# Reshaping an antibody interface on a Nematocida Sm protein

The target was an Sm domain-containing protein from Nematocida, and the binder was an antibody Fv. The binding site spanned a helix, several strands and their connecting loops.

Target sequence: MYPLDFIRGLLGTKICIRLRDSTEYTGTLRMFDEHINLVVSDIVDFPKEVLFLRSENVLTISEG

Starting design: VH: QVQLVQSGAEVKKPGASVKVSCKASGYISTMSIAHWVRQAPGQGLEWVGWIDFAADDTFYAQKFRGRVTMTRDTSISTAYMELSRLRSDDTAVYYCARDFFSDDGEWKNYWGRGTLVTVSS VL: QAVLTQPPSVSGAPGQRVTISCTGSSSNIRANAEFHWYQQLPGTAPKLLIYGDNNRPSGVPDRFSGSKSGTSASLAITGLQAEDEADYYCQSTLSGTGGYVFGGGTQLTVL

A model of the two together, with the target as the first chain:
């Protein structure tokens, strides 16, 4: 689980997200909660999609 | 249609504090960010900070750290900004803005009408 | 020195195209940060025109468009109309600890 300080610094920036099922997305971090559930939009290759990601399914988060 | 209703104008003396409120008149997702932005008379926009409603987490512009506190009450969908040790150059209109994504994936961005805070010696 | 530099004013005739620049530097603006654009009509609160470099919220006409190049951005307005006369602000994210910053604003005059 990533600390809130790290996630706070990524708000409004492009990030790379790897899910537990090996799916990877690159998109913009829009919102988060105290459990690191995420809202991500502007997905590379899927620009109209908005993802609501539960923290239990997120493996890694990095700067894109 | 959501409206952000801000508290009324304030006149303060230097050294005092002010607390401005910003209440949403309709439903806004708890996964939402509230921004505070000020505008001095005849000047441009200046970002003060944000609060993440869901995380109860804040981030302040460096200029305001140590003088600003942002809080929220999710049960009444209200954001607050308190600015302390006021000085004359804090005179400005203070806007709140709320961002969130609707269930069908649309970005919603709402602004309050602003709250004039006047700091006079 | 402004972190995001915009021209103080631009002008154009009705029906014409204008662009408003927003210039940052790699020392001040986060490389992966996006740009937003706001319109402020006289006497009113700002309104979001463009988010995430080039996305228009519902209700914003397609004659408004945004683009990004490195740590700089541009807003284009085609088919200029009298009601476009307003102040325009870009916004992005500071490098280092983060946080947001607005450009100094551009006053658009429709001739």
């Amino acid at each position: 689980m990533y600390p809130l300080d790290f996630i706070r610094g990524l708000l409004g920036t492009k990030i790379c997200i790897r899910l537990r099922d090996s799916t990877e997305y690159t998109g913009t971090l829009r919102m988060f909660d105290e459990h690191i559930n995420l809202v991500v939009s502007d997905i590379v290759d899927f620009p109209k999609e908005v993802l609501f990601l539960r923290s239990e399914n997120v493996l890694t988060i990095s700067e894109g | 249609q959501v409206q952000l209703v801000q508290s009324g104008a304030e006149v303060k003396k230097p050294g005092a504090s002010v607390k401005v409120s910003c209440k949403a008149s309709g439903y806004i997702s708890t996964m939402s960010i509230a921004h505070w932005v000020r505008q001095a008379p005849g000047q441009g926009l200046e970002w003060v900070g944000w609060i993440d409603f869901a995380a109860d987490d804040t981030f302040y512009a460096q200029k305001f750290r140590g003088r600003v506190t942002m809080t929220r009450d999710t049960s009444i969908s209200t954001a607050y900004m308190e600015l302390s040790r006021l000085r004359s150059d804090d005179t400005a209109v203070y806007y709140c803005a709320r961002d969130f994504f609707s269930d069908d994936g649309e970005w919603k961005n709402y602004w309050g009408r602003g709250t004039l805070v006047t700091v006079s010696s | 020195q402004a972190v995001l530099t915009q021209p103080p004013s631009v002008s154009g005739a009705p029906g014409q195209r204008v662009t408003i620049s927003c210039t940052g530097s790699s020392s001040n603006i986060r490389a992966n940060a996006e740009f937003h654009w706001y319109q402020q009509l006289p006497g009113t609160a700002p309104k979001l025109l463009i988010y995430g470099d080039n996305n228009r919220p519902s209700g914003v006409p397609d004659r408004f468009s945004g683009s990004k190049s490195g740590t700089s951005a541009s807003l284009a307005i085609t088919g200029l109309q009298a009601e476009d006369e307003a102040d325009y602000y870009c916004q992005s994210t500071l490098s280092g600890t983060g946080g947001y910053v607005f450009g100094g604003g551009t006053q658009l005059t429709v001739l």

Every structure and outcome described here came from a model's prediction, and none from an experiment. The prefixes H: and L: mark the antibody's heavy and light chains, and unprefixed residues belong to the target. Numbering is sequential along each chain.

In the starting model, CDR-H1 and CDR-H2 covered Leu11, Met31 and Phe32, along with the charged Arg8 and Asp33. CDR-H3 lay over Arg30, Val39, Ser41 and Val50, while the light chain made mostly polar contacts. Each mutant was built from, and compared with, the best design up to that point, called the working design.

## The Met31 and Phe32 patch and its charged borders

The first mutant, H:Ala54Asp, replaced a CDR-H2 alanine that rested against Asp33. With this change, the binder was expected to bind far less tightly. No reliable binding arrangement emerged. A carboxylate placed beside Asp33 probably met repulsion that the small, neutral alanine had avoided.

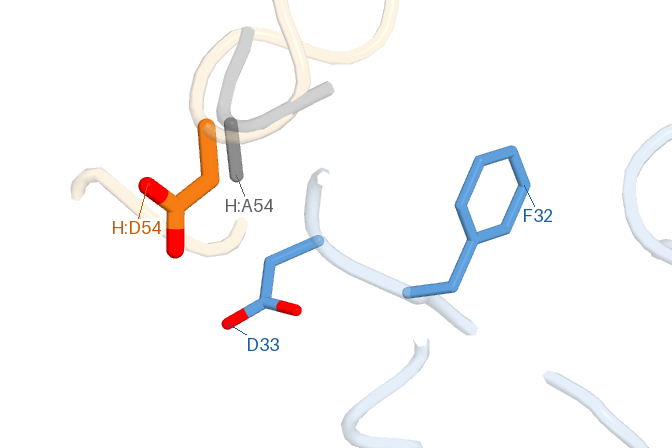
H:Ala54Asp near Phe32 and Asp33, with the old side chain gray, the new one orange and target residues blue. Here and below, any dashes link polar atoms that lie close in one sampled model; the text follows the consensus of the predictions, so the two can differ.

H:Thr58Gln/L:Glu34Asn altered both chains. The backbone of H:Thr58 had hydrogen-bonded to Arg8, while L:Glu34, in CDR-L1, had formed a salt bridge with Arg30 close to the like-charged Asp42. This mutant showed a large loss of predicted affinity, and its position on the target was uncertain. Removing the charge that paired with Arg30 was a plausible cause, although the effects of the two changes could not be separated.

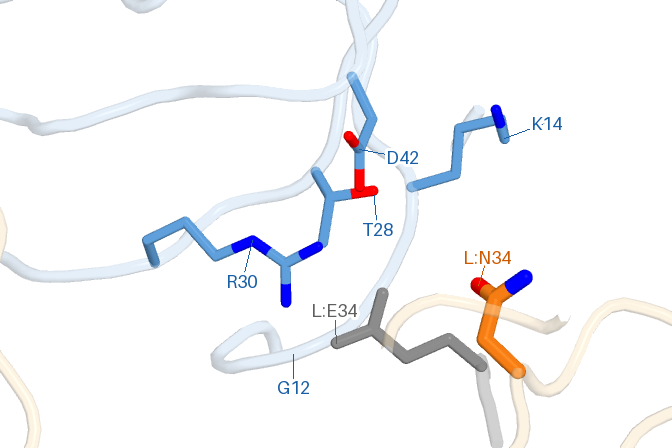
L:Glu34Asn, overlaid on the earlier design's pose, near Thr28, Arg30 and Asp42.

H:Asp99Ala removed a CDR-H3 carboxylate that only grazed Met31. Relative to the working design, it weakened the modelled association. Alanine also grazed Met31, and H:Trp107 gained contact with that residue, so the contacts did not explain the loss. The aspartate may have helped to shape its own loop.

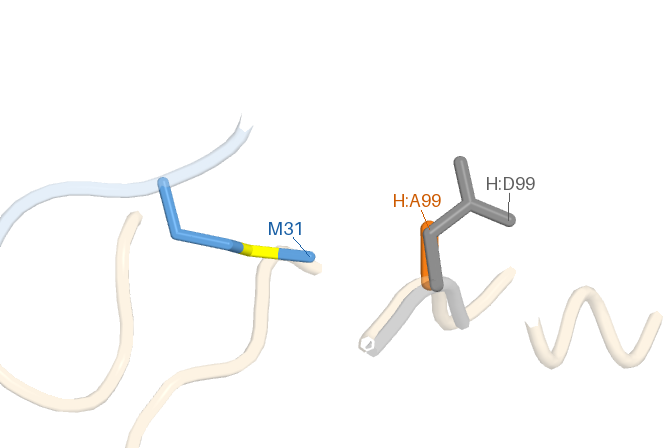
H:Asp99Ala beside the target's Met31.

H:Ile33Leu exchanged isomers at a CDR-H1 position lying against Leu11 and Met31. Once it was introduced, the predicted interaction weakened. Leucine reached the same partners, leaving no obvious cause, though isoleucine's branch near the backbone may have fitted the space better.

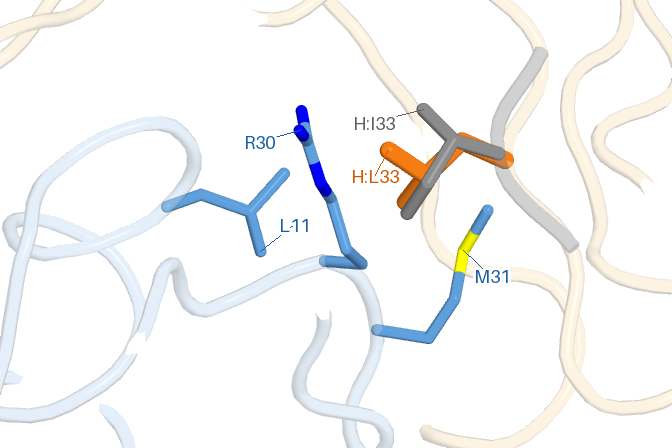
H:Ile33Leu among the target's Leu11, Arg30 and Met31.

H:Asp57Gln/H:Trp107Asp changed the partners of two arginines. H:Asp57, in CDR-H2, had made a salt bridge with Arg8, and H:Trp107, in CDR-H3, had leaned on Arg30. With these changes, the binder was expected to bind much less tightly. The model gave no dependable complex to inspect. Loss of the ion pair, loss of the broad indole surface, or both could have been responsible.

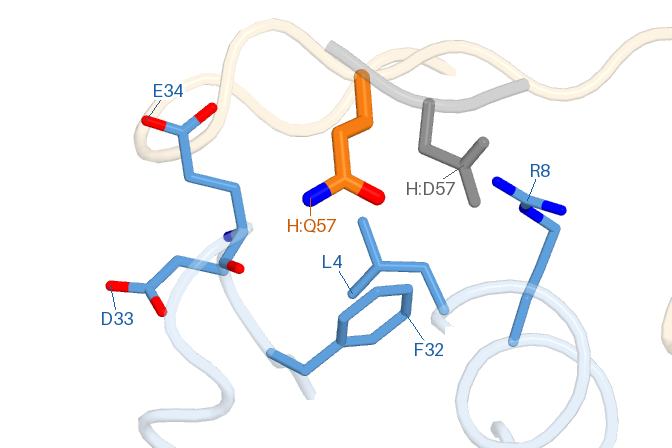
H:Asp57Gln with the target's Leu4, Arg8 and Phe32.

H:Asp52Tyr/H:Thr58Arg enlarged two CDR-H2 residues, the first touching Phe32 and the second bonded through its backbone to Arg8. The mutant lost predicted affinity. Tyrosine reached Met31 as well as Phe32, but arginine found no lasting partner. Elsewhere, H:Met31 gained contact with Val39 and H:Ala55 with Glu34, while H:Ile33 left Leu11 and L:Arg30 lost its hydrogen bond to Gly9. The added bulk may have shifted the interface, although neither change could be blamed alone. The starting sequence remained the working design.

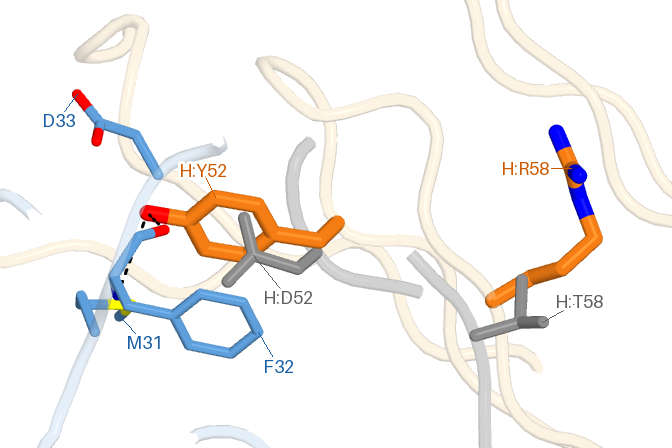
H:Asp52Tyr/H:Thr58Arg with the target's Met31, Phe32 and Asp33.

## The CDR-L1 edge and the heavy-chain loops

L:Arg30Thr/L:Glu34Asp shortened two CDR-L1 side chains. L:Arg30 had touched Thr13 and hydrogen-bonded to the Gly9 backbone, and L:Glu34 had paired with the target's Arg30. Relative to the working design, the pair strengthened the predicted association, and both changes were carried forward.

Threonine made no persistent contact. Aspartate kept the salt bridge, remained near Asp42 and added a main-chain hydrogen bond with Gly12, while L:Asn32 settled against Lys14. Shorter side chains may have let the loop approach more closely, but their separate contributions were unknown.

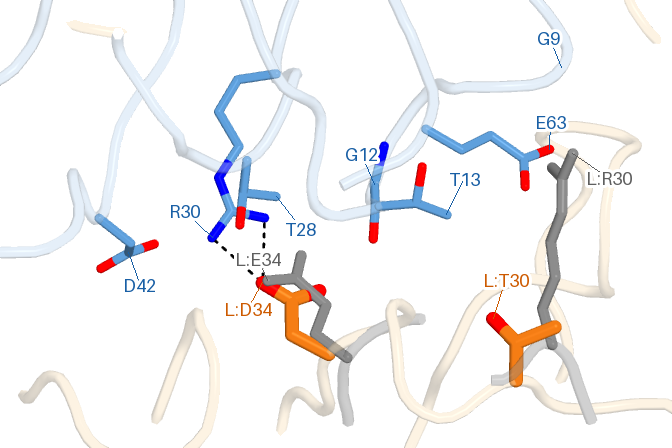
L:Arg30Thr/L:Glu34Asp with the target's Gly9, Gly12, Thr13, Arg30 and Asp42.

H:Phe101Ile replaced a CDR-H3 ring that now spanned Arg30, Val39, Ser41, Val50 and Phe52. Once isoleucine was introduced, the computed interaction weakened. It retained Val39, Val50 and Phe52 and reached Met31, but gave up Arg30 and Ser41, and neighbouring H:Phe100 lost contact with Met31. A flat ring probably covered these strands better than a compact, branched side chain.

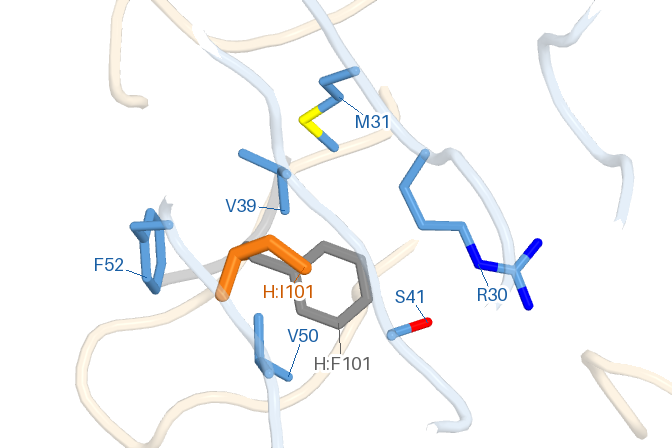
H:Phe101Ile with the target's Arg30, Met31, Val39, Ser41, Val50 and Phe52.

H:Ala55Tyr introduced a ring where a CDR-H2 alanine sat against Phe32, Asp33 and Glu34. With tyrosine there, the binder was expected to bind less tightly. Only the Glu34 contact survived, and H:Ala54 parted from Asp33. The larger residue seemed to prop the loop away from the surface.

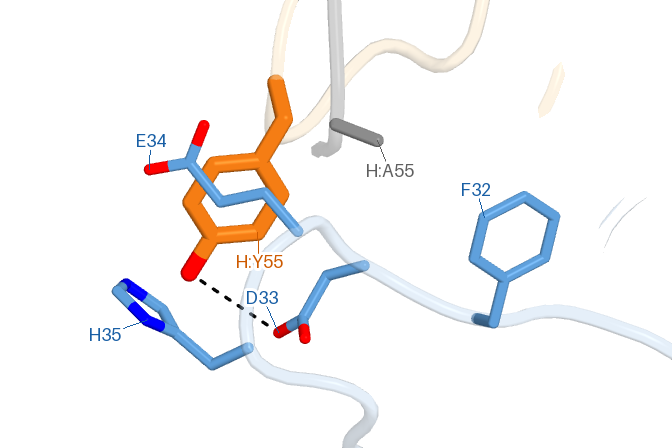
H:Ala55Tyr beside the target's Phe32, Asp33, Glu34 and His35.

H:Gly105Ser added a small side chain to a CDR-H3 residue that scarcely reached Val50. This mutant gained predicted affinity and became the working design. Serine rested against Val50, suggesting that it filled a small gap. It may also have restrained the loop, since serine permits fewer backbone conformations than glycine.

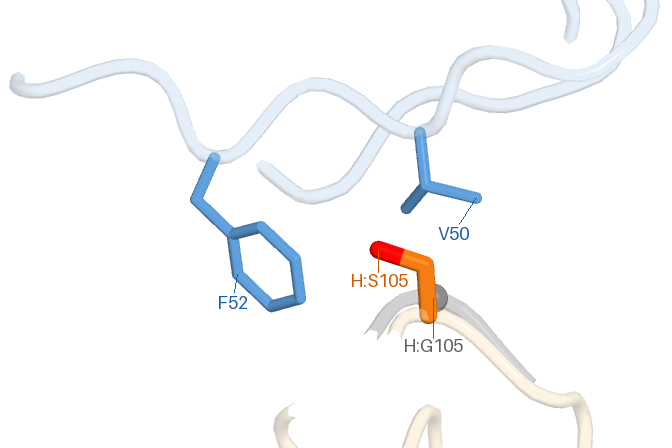
H:Gly105Ser near the target's Val50 and Phe52.

L:Ala33Ser added a hydroxyl where CDR-L1 brushed Gly12 and Thr13. Relative to the working design, it strengthened the modelled association and was retained. Serine itself still only brushed those residues, but L:Asn32 gained contact with Gly64, and L:Thr93 in CDR-L3 met Gly12 and hydrogen-bonded to its backbone. The benefit thus appeared indirect, perhaps arising from better seating of the light-chain loops.

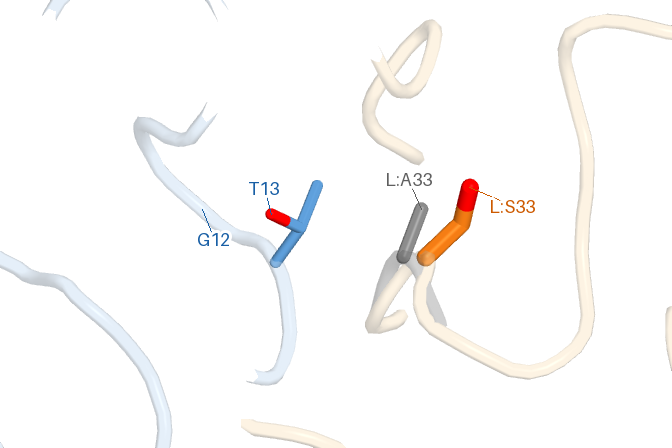
L:Ala33Ser beside the target's Gly12 and Thr13.

H:Trp107Tyr substituted a smaller aromatic for the indole lying against Arg30 and Met31. Once it was introduced, the predicted interaction persisted essentially unaltered, and tryptophan was kept. Tyrosine only skimmed Met31, while H:Phe101 gained contact there and may have made up the difference.

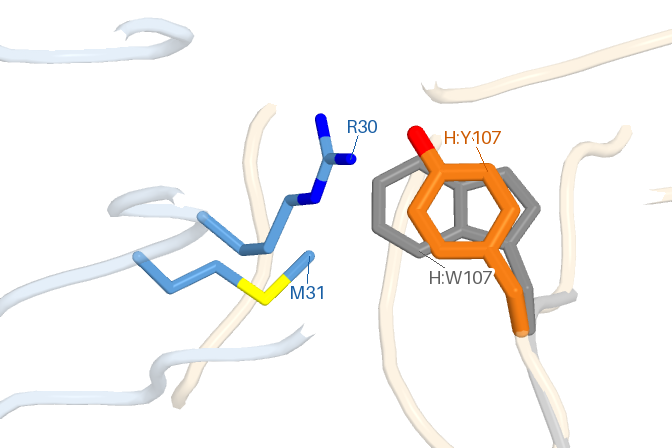
H:Trp107Tyr with the target's Arg30 and Met31.

H:Asp52Leu replaced the CDR-H2 carboxylate next to Phe32 with a hydrocarbon of similar shape. With leucine, the binder was expected to bind more tightly, and the change was adopted. Leucine touched both Met31 and Phe32. Around it, H:Asp57 shifted from Leu4 onto Arg8, H:Ile33 left Met31, and H:Trp50 left Phe32.

Leucine probably suited this nonpolar patch because it avoided the cost of stripping water from a charge. Tyrosine had reached the same residues in a less favorable mutant, but it was bulkier and had been accompanied by H:Thr58Arg.

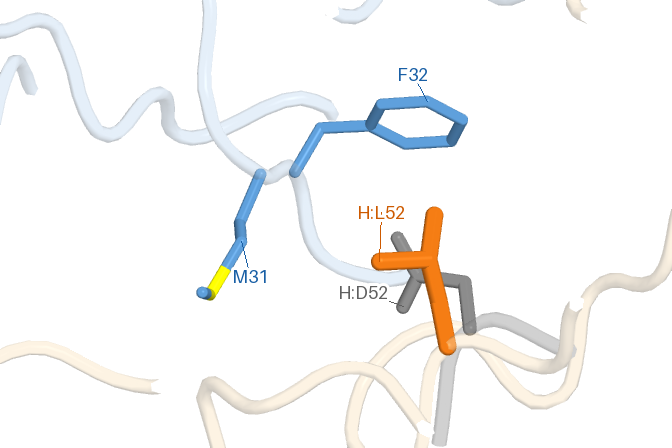
H:Asp52Leu beside the target's Met31 and Phe32.

## The light chain along Gly9 to Lys14 and at Arg30

L:Ser33Asp/L:Gly98His altered two residues in glancing contact with the target, the serine near Gly12 and Thr13 and the CDR-L3 glycine near Arg8 and Gly9. The mutant showed a large loss of predicted affinity. Histidine lay against Gly9 and hydrogen-bonded to its backbone, while aspartate merely grazed Thr13. However, the hydrogen bonds from L:Thr93 to Gly12 and from L:Gly96 to Gly9 disappeared, as did the contact between L:Asn32 and Gly64. The new charge, the new bulk or both may have unseated the loops.

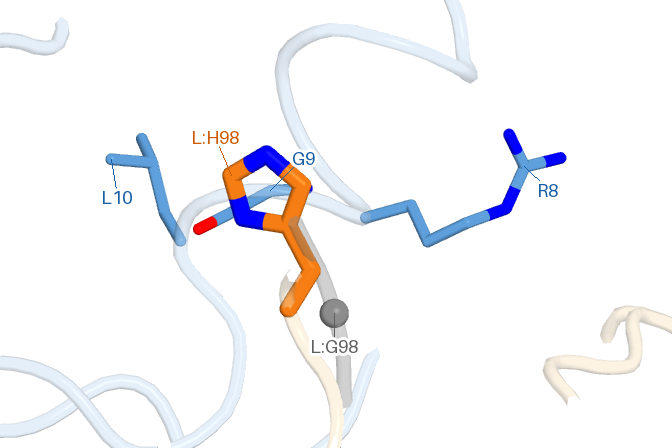
L:Gly98His near the target's Arg8, Gly9 and Leu10.

L:Asp34Lys reversed the charge of the residue that paired with Arg30 near Asp42. Relative to the working design, it greatly weakened the computed association, and the binder could not be placed with confidence. Although lysine might have complemented Asp42, the result suggested that pairing with Arg30 mattered more. This agreed with the earlier double mutant that had asparagine here.

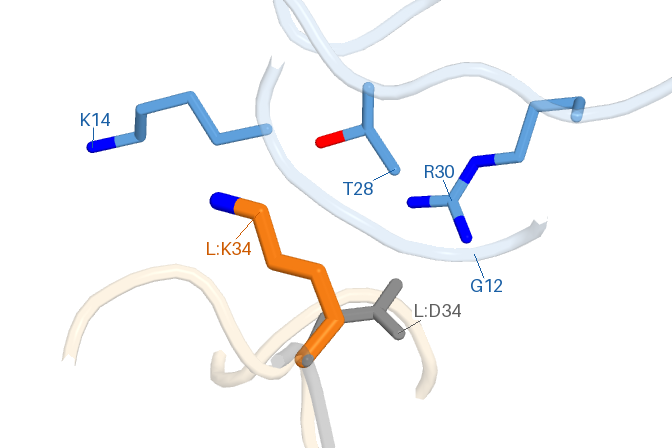
L:Asp34Lys, overlaid on the earlier design's pose, near Gly12, Lys14, Thr28 and Arg30.

L:Tyr100Asn removed a CDR-L3 ring in marginal contact with Leu11 and Gly12. Once it was introduced, the modelled interaction stayed about the same, and the change was not adopted. Asparagine had no consistent target partner, implying that the ring had contributed little.

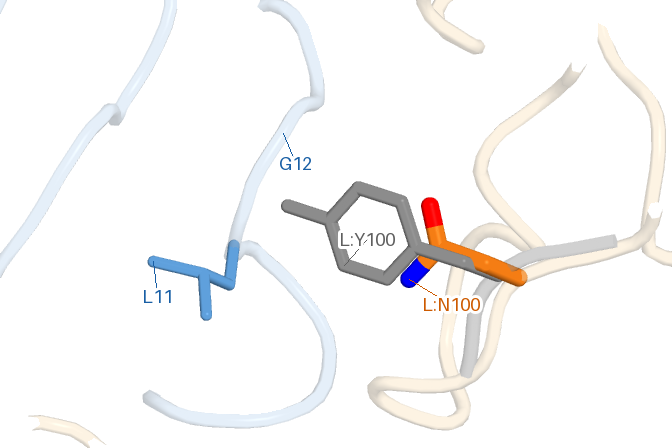
L:Tyr100Asn near the target's Leu11 and Gly12.

L:Asn32Ser shortened a CDR-L1 residue that touched Lys14 and Gly64 and shared a main-chain hydrogen bond with Lys14. With serine, the binder was expected to bind about as tightly, so asparagine stayed. Serine lost Gly64 but preserved the interactions with Lys14, and L:Asp34 gained contact with Gly12. The position probably tolerated the exchange because its hydrogen bond used only backbone atoms.

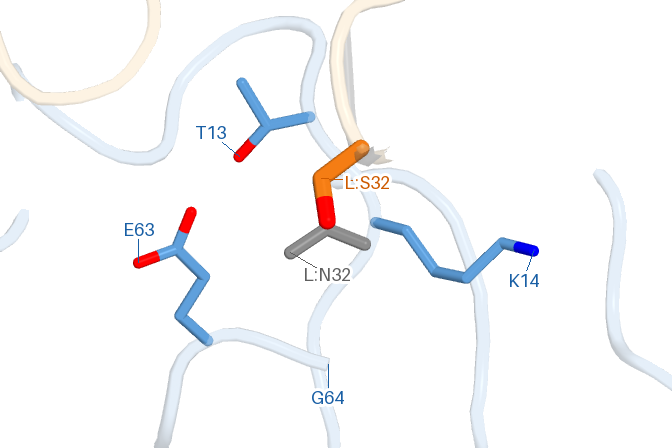
L:Asn32Ser with the target's Thr13, Lys14, Glu63 and Gly64.

L:Tyr100Arg put a positive charge in place of the ring at the fringe of Leu11 and Gly12. This mutant roughly matched the working design in predicted affinity and was not retained. Arginine only brushed Gly12, while H:Phe59 took over from H:Asp57 in lying against Arg8. As with asparagine, the side chain seemed too peripheral to matter much.

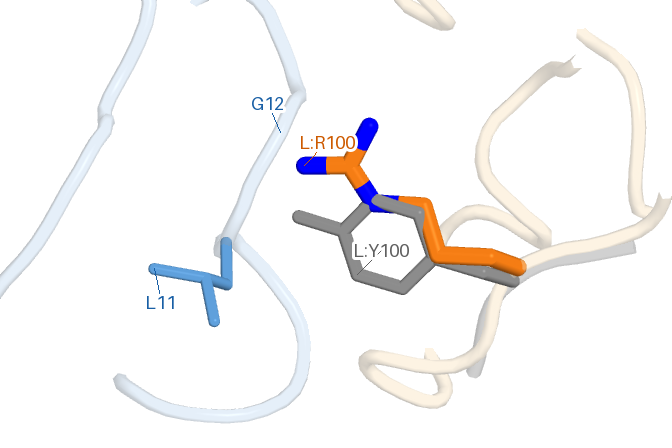
L:Tyr100Arg near the target's Leu11 and Gly12.

## The interface as a whole

The best design combined H:Asp52Leu/H:Gly105Ser with L:Arg30Thr/L:Ala33Ser/L:Glu34Asp. It was predicted to bind far better than the starting antibody, and its interface was modelled with confidence.

Final design: VH: QVQLVQSGAEVKKPGASVKVSCKASGYISTMSIAHWVRQAPGQGLEWVGWILFAADDTFYAQKFRGRVTMTRDTSISTAYMELSRLRSDDTAVYYCARDFFSDDSEWKNYWGRGTLVTVSS VL: QAVLTQPPSVSGAPGQRVTISCTGSSSNITANSDFHWYQQLPGTAPKLLIYGDNNRPSGVPDRFSGSKSGTSASLAITGLQAEDEADYYCQSTLSGTGGYVFGGGTQLTVL

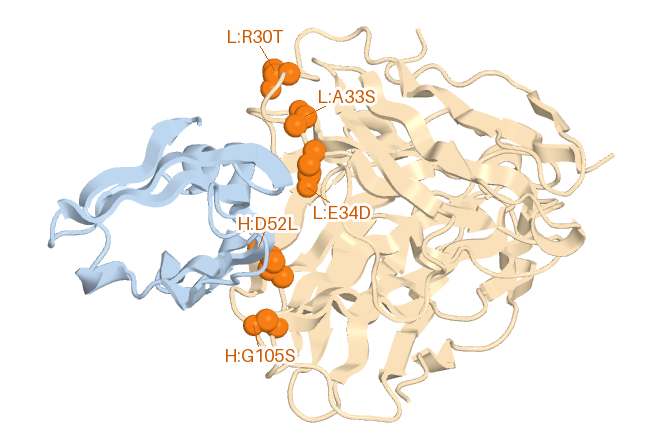
The final complex, with the target pale blue, the binder pale orange and side chains that differ from the start shown as orange spheres.

In the heavy chain, the predictions favored close, largely nonpolar coverage: H:Met31 and H:Leu52 over Met31 and Phe32, H:Trp50 against Arg8 and Leu11, and the ring of H:Phe101 across the strands, with the small H:Ser105 beside Val50. Either tryptophan or tyrosine served at H:107. Alanine suited H:54 and H:55, and H:Ile33 and H:Asp99 were preferred to the replacements tried, despite having little direct contact in the final model.

The favored designs also set an acid against each of the site's arginines, H:Asp57 at Arg8 and L:Asp34 at Arg30, with firmer evidence for the latter. The light chain held the target's backbone through L:Asn32, L:Thr93 and L:Gly96, apparently helped by L:Ser33, while L:Asn55 hydrogen-bonded to Asp42 and L:100 accepted varied side chains. The predictions argued against an acid facing Asp33, bulk at H:55, a positive charge at L:34, and the combination of an acid at L:33 with a larger residue at L:98.